# Fitting a nanobody to a FixH family protein

How does a binder cover a patch of greasy side chains, spread over loops and strands, while also satisfying the charges and backbone groups beside it? That is the problem at this site on a FixH family protein from Cohnella, and our binder is a 113-residue nanobody. All structures and outcomes here are computed, so read every effect on binding as a prediction.

Target sequence: MGSLLKRAIRPMALVAAVGLALWYVYSSRASALPAESSKLDGEYRITVRSPARSAAALEPSRFVVEIADRSGMPASIGRLTLKYWMPGMFCGMFTAEAERTGRAGAYAATVIPVMTGRWVLEARMTIGEKEVVVRHPFEAGRS

Starting nanobody: DVQLVESGGGLVQPGGSLRLSCAASESITNYPAWAWYRQGPGEQRELVAVILRTGILLYADSVKGRFTISRDNAKNMVYLLMSNLRPEDTAVYYCNRINEPPWGQGTQVTVSS

The two are predicted to dock like this:
């Protein structure tokens, strides 16, 4: 009885420790959001990038959208629309106005999340006659 | 707790206009933002317009170009001017300091021919 019980406890403790470690890693990764989101669409890479400082509720945050081909040359785009919303809450959808930067193929938008929590920024654009959509999750903290 | 009284709702034909008012029991400059919400039958409450203490205005896409939020700090009033109304704008409208209880009774807007 004692020898069999000791043999069962050790493998169960290892499984529990591994399970806790996996849960911890999963929980940590699930709370971290990427600084940028990219999409390849044909010859073009479209990147939506969060500001270096985390976004905060009711404060302007500057997001950047970049469009380049494989050689890094900027792409000509027709229309760029940026929308943002909270996927976990029905708070409406907002539009951010895009403006040219001093660098070709790079656009900036001022996003003002109205509440703390998880948001999505969607960049919708035309490259040639094709519509391309990139969605970028971000977190808005307290101001 | 701040007390909120919404008014100015009513029955209007499509394409019509209404002006909603929100009387707050405290100075509206005490809070970083004020907003209008609406809730249609069987729907969740939707934020439609925000005015920040800085004066920046934000609108949900569903109302942008048709609704105008404004305020009068001296009178502790927040307003929503609604133009070119549509049947889908039918809802009870509420003002709030960004999803913070308590809520007012709201004011009913009905857009129908």
């Amino acid at each position: 009885m004692g020898s069999l019980l000791k043999r069962a406890i050790r493998p169960m403790a290892l499984v529990a420790a591994v399970g806790l470690a996996l849960w911890y890693v999963y929980s940590s990764r699930a709370s971290a959001l990427p600084a940028e989101s990219s999409k390849l669409d044909g010859e073009y890479r479209i990147t939506v990038r969060s500001p270096a400082r985390s976004a905060a509720a009711l404060e302007p945050s500057r997001f950047v959208v970049e469009i380049a081909d494989r050689s890094g040359m900027p792409a000509s785009i027709g229309r760029l629309t940026l929308k943002y919303w909270m996927p976990g809450m029905f708070c409406g959808m907002f539009t951010a106005e895009a403006e040219r930067t001093g660098r070709a193929g790079a656009y900036a938008a001022t996003v003002i999340p109205v509440m703390t929590g998880r948001w999505v920024l969607e960049a919708r654009m035309t490259i040639g006659e094709k519509e391309v959509v990139v969605r970028h999750p971000f977190e808005a903290g307290r101001s | 707790d701040v007390q909120l009284v919404e008014s100015g709702g009513g029955l209007v034909q499509p394409g019509g206009s209404l002006r909603l008012s929100c009387a707050a029991s405290e100075s509206i400059t005490n809070y970083p933002a004020w907003a209008w919400y609406r809730q249609g039958p069987g729907e969740q409450r939707e934020l439609v317009a925000v005015i920040l203490r800085t004066g920046i205005l934000l609108y949900a896409d569903s109302v942008k170009g048709r609704f105008t939020i404004s305020r009068d700090n001296a009178k502790n009033m927040v307003y929503l001017l609604m133009s070119n109304l549509r049947p889908e704008d039918t809802a009870v409208y509420y003002c709030n300091r960004i999803n913070e209880p308590p809520w007012g009774q709201g004011t009913q807007v009905t857009v129908s021919s």

Numbering runs sequentially along each chain, without an antibody scheme. At the start, the binder's CDR loops lie against target L58 and I112, while its framework reaches target F90, F94 and V114. Binder D61 forms a salt bridge with target K83 and hydrogen bonds with M93 and T95. Each design is compared with the template, the best design so far.

## 1. I98->D

Problem: Binder I98, in CDR3, grazes target V114 and M115. What happens if it becomes an aspartate?

Solution: The mutation is expected to reduce affinity sharply, and no reliable pose emerges. A carboxylate beside these nonpolar side chains would probably give up water without gaining a partner.

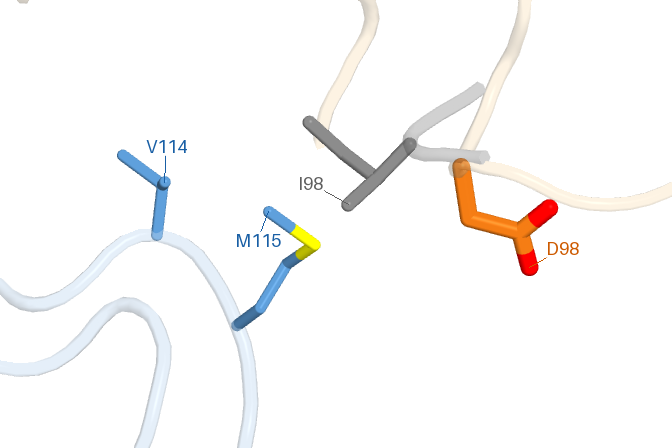
I98->D beside target V114 and M115, with the old side chain gray, the new one orange and target residues blue. In every panel, a dashed line is a polar contact in that particular model; a bond that most other predictions lack is treated as absent in the text.

## 2. Y59->L

Problem: In CDR2, binder Y59 brushes target M93 and F94. How does leucine compare?

Solution: The modelled interface improves, and this design becomes the template. L59 keeps only a light touch on target F94, so the contacts do not explain the gain.

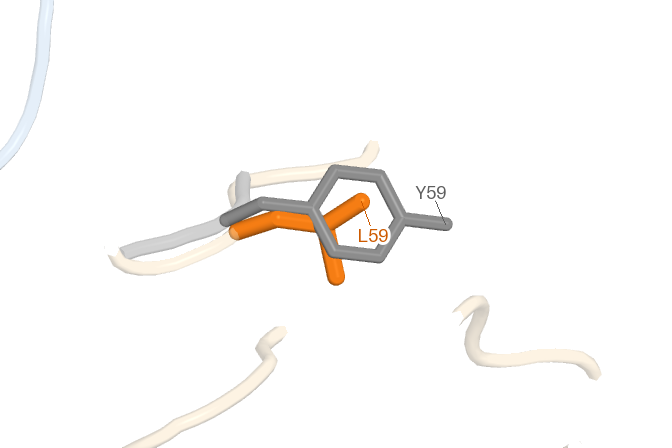
Y59->L, with no target residue near enough to be drawn.

## 3. A33->P/I98->D

Problem: Binder A33, in CDR1, rests on target L58, and binder I98 now rests on target M115. What do proline and aspartate do together?

Solution: Predicted affinity falls steeply, with no dependable binding pose. The aspartate could account for this alone, so we learn little about the proline.

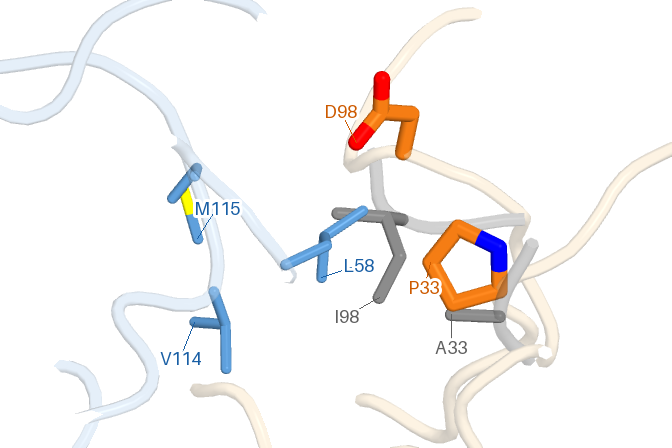
A33->P/I98->D with target L58, V114 and M115.

## 4. I98->D

Problem: With L59 in the template and binder I98 against target M115, what does aspartate do by itself?

Solution: Once more the modelled interface deteriorates badly, and the nanobody finds no convincing placement. The proline is therefore not needed for the loss, which likely comes from trading a hydrophobic contact for a charge.

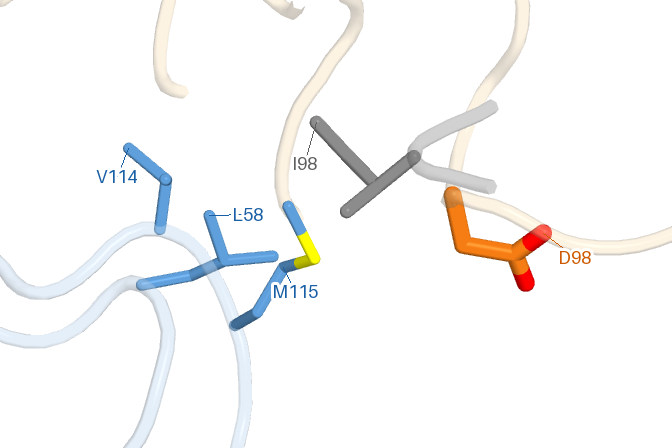
I98->D with target L58, V114 and M115.

## 5. P32->D/L59->F

Problem: Binder P32 lies against target L58, and binder L59 skims target F94. What follows from an acid at the first position and an aromatic ring at the second?

Solution: This pair is expected to reduce affinity. D32 scarcely reaches target L58, F59 only brushes target M93 and F94, and binder L58 loses contact with F94. Aspartate is plausibly a poor neighbor for leucine, but either mutation could be responsible.

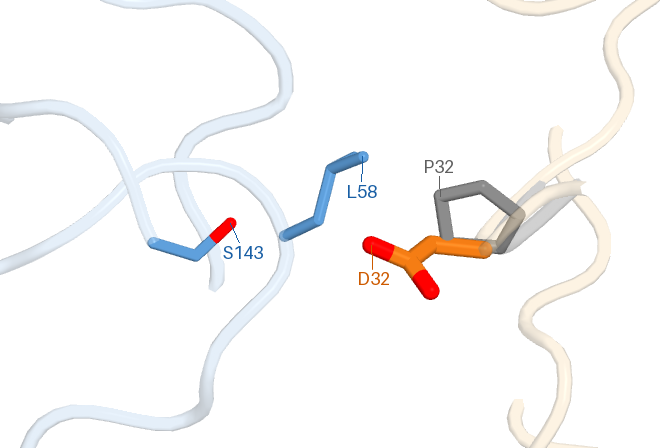
P32->D with target L58 and S143.

## 6. L52->I/P101->S

Problem: Binder L52, in CDR2, sits on target L58, while P101, in CDR3, has no lasting target contact. How do isoleucine and serine fare?

Solution: Together they are expected to enhance affinity, and both enter the template. I52 still meets target L58, and S101 makes no steady contact. Binder V50 gains target V114 and binder A60 gains F94, although binder L58 loses F94. The nanobody may settle a little differently, but we cannot credit either mutation alone.

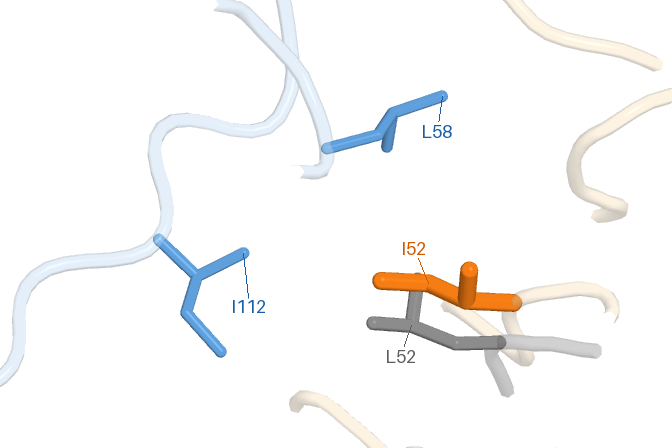
L52->I with target L58 and I112.

## 7. A33->Q/N99->M

Problem: Binder A33 contacts target L58, and N99, in CDR3, lightly touches target M115 and T116. What is the effect of two longer side chains?

Solution: A large loss of affinity is predicted, and no pose can be trusted. Glutamine may crowd the target leucine, or methionine may disturb CDR3, and this design cannot separate the two.

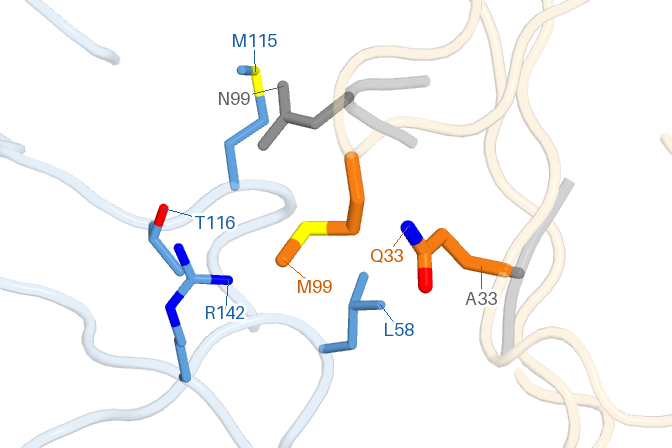
A33->Q/N99->M with target L58, M115, T116 and R142.

## 8. L58->W/L59->I

Problem: The binder's own L58, in CDR2, leans on target I112, and its neighbor L59 grazes target F94. What do tryptophan and isoleucine make of this spot?

Solution: The modelled interface deteriorates severely. The nanobody adopts a different pose, with W58 on target L58 and I59 making no stable contact. The indole may be too bulky for the original seat, though the change at 59 could contribute.

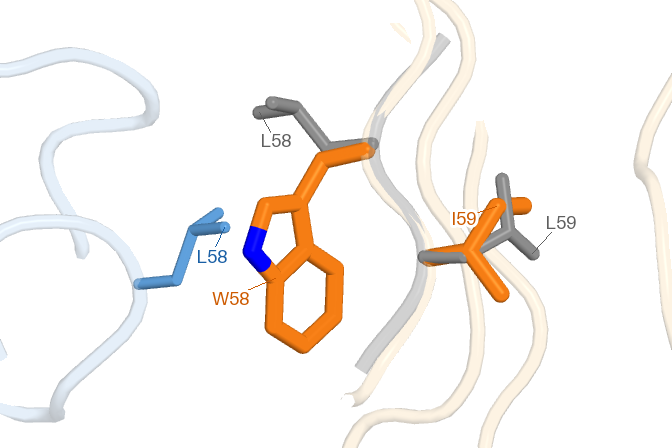
L58->W/L59->I with target L58, the old binder laid onto the new pose.

## 9. L58->I

Problem: Binder L58 contacts target I112. Does it matter if its branch point moves closer to the backbone?

Solution: Predicted affinity is essentially unchanged, and the template stays. I58 reaches target F94 and V114 as well as I112, so touching more residues does not guarantee a gain.

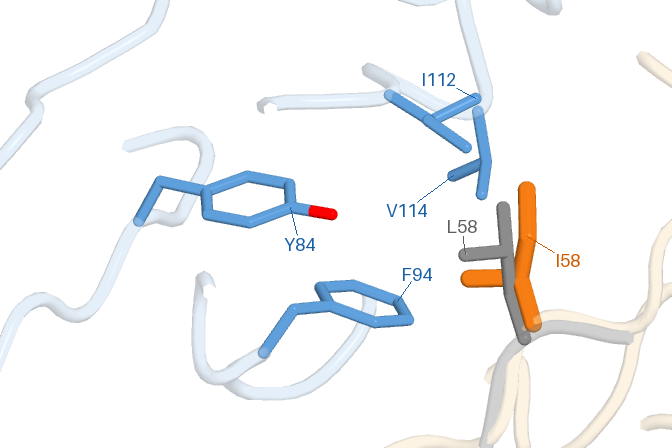
L58->I with target Y84, F94, I112 and V114.

## 10. I98->Y

Problem: In the present template, binder I98 just reaches target V114 and M115. What does a tyrosine bring?

Solution: Tyrosine is expected to reduce affinity greatly. Y98 presses on target L58, V114 and M115 and hydrogen bonds to the V114 backbone, yet binder A60 loses target F94. The ring may fit only by shifting the rest of the interface. Taken with aspartate, this suggests that position 98 needs a nonpolar side chain of moderate size.

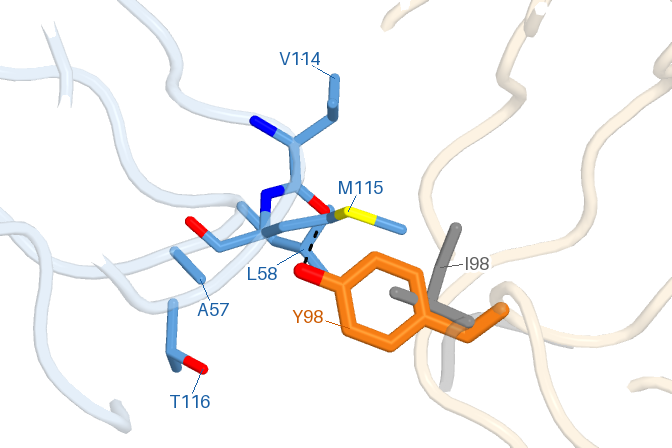
I98->Y with target A57, L58, V114, M115 and T116.

## 11. I52->V

Problem: Binder I52 rests against target L58. What if it is one carbon shorter?

Solution: The modelled interface deteriorates. V52 still contacts target L58, and binder L58 picks up target V114, so no lost contact explains it. Perhaps valine fills the space less snugly.

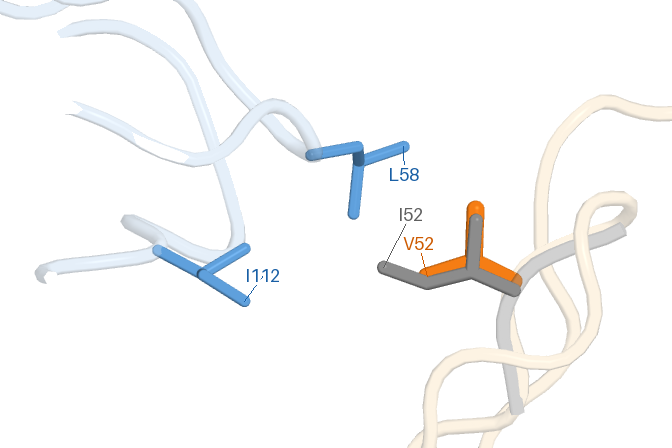
I52->V with target L58 and I112.

## 12. V50->W/I52->A

Problem: In CDR2, binder V50 covers target V114, and binder I52 covers target L58. What happens when one grows and the other shrinks?

Solution: Expected affinity drops drastically, leaving no credible pose. Tryptophan may clash while alanine leaves the target leucine uncovered, but their separate effects are unknown.

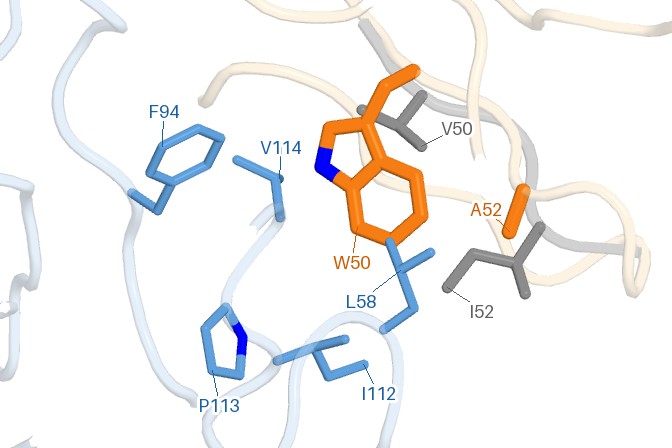
V50->W/I52->A with target L58, F94, I112, P113 and V114.

## 13. V50->A

Problem: Binder V50 sits against target V114. How does the site respond to a lone methyl group there?

Solution: Alanine is expected to reduce affinity. A50 has no persistent target contact, while binder L47 and L58 now meet target V114. These neighbors apparently cannot make up for the valine.

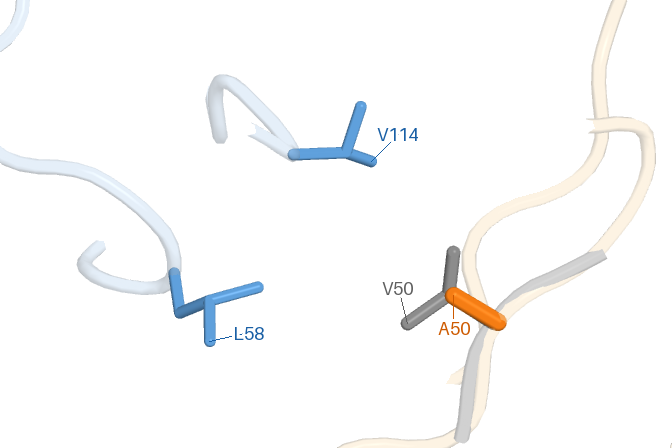
V50->A with target L58 and V114.

## 14. L58->V

Problem: Binder L58 lies on target I112. What does the smaller valine do?

Solution: Here the modelled interface improves, and V58 joins the template. It contacts target F94, I112 and V114, while binder L47 gains target V114 and binder I56 gains target P60. Isoleucine reaches the same residues without benefit, so valine's smaller size may be what lets the surrounding surfaces close up.

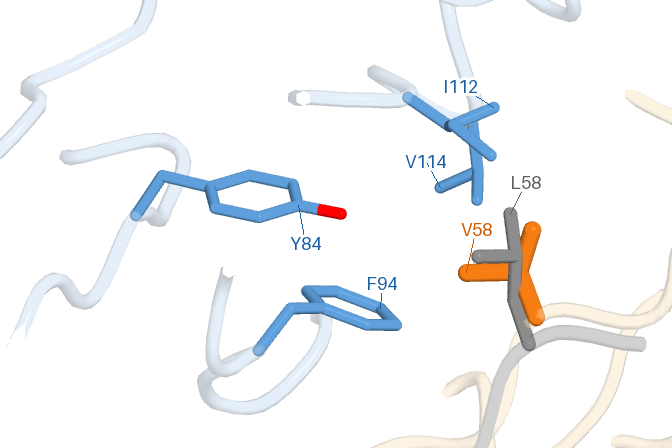
L58->V with target Y84, F94, I112 and V114.

## 15. I52->L/I98->D

Problem: Binder I52 touches target L58, and binder I98 touches target M115. How do leucine and aspartate behave in this template?

Solution: The pair is expected to reduce affinity substantially. L52 stays on target L58, but D98 holds no steady contact, binder P32 loses target L58, and binder I56 loses target P60. Given its earlier results, aspartate is the likely main cause.

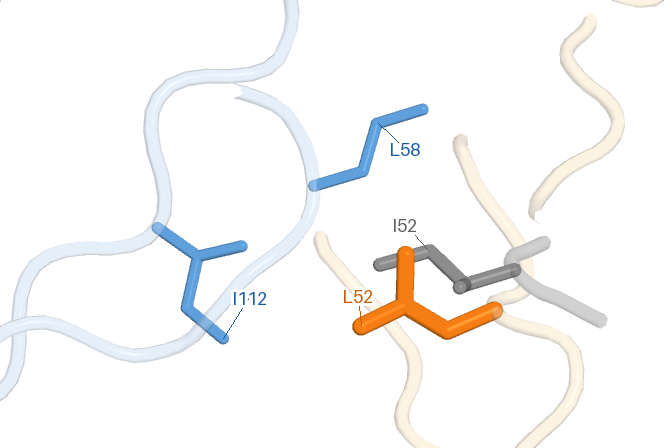
I52->L with target L58 and I112.

## What this target wants

The best design is design 14, carrying L52->I/L58->V/Y59->L/P101->S. Its interface is modelled with confidence, and it is expected to enhance affinity greatly over the starting nanobody.

Final nanobody: DVQLVESGGGLVQPGGSLRLSCAASESITNYPAWAWYRQGPGEQRELVAVIIRTGILVLADSVKGRFTISRDNAKNMVYLLMSNLRPEDTAVYYCNRINESPWGQGTQVTVSS

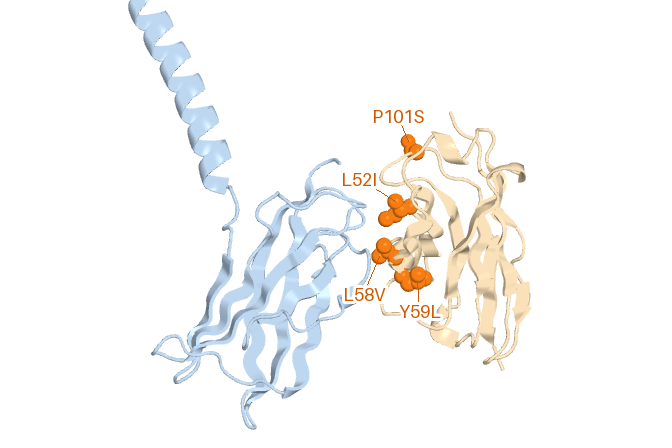
The whole final complex, with the target pale blue, the binder pale orange and the side chains that differ from the start as orange spheres.

The predictions favor a close-fitting surface of modestly sized nonpolar side chains. Binder P32, A33 and I52 gather around target L58, with isoleucine preferred to valine at 52. Binder V50 and L47 cover target V114, binder V58 spans target F94, I112 and V114, and binder I98 meets target M115. At binder position 59, leucine is favored over tyrosine despite little direct contact.

The polar anchor is binder D61, with its salt bridge to target K83 and hydrogen bonds to M93 and T95. It is never mutated here, so its importance is inferred from contacts alone.

The predictions argue against aspartate or tyrosine at binder position 98, and against trimming 50 to alanine or 52 to valine. Tryptophan at 50 or 58, aspartate at 32, and proline or glutamine at 33 also warrant caution, although each is tested only alongside another mutation.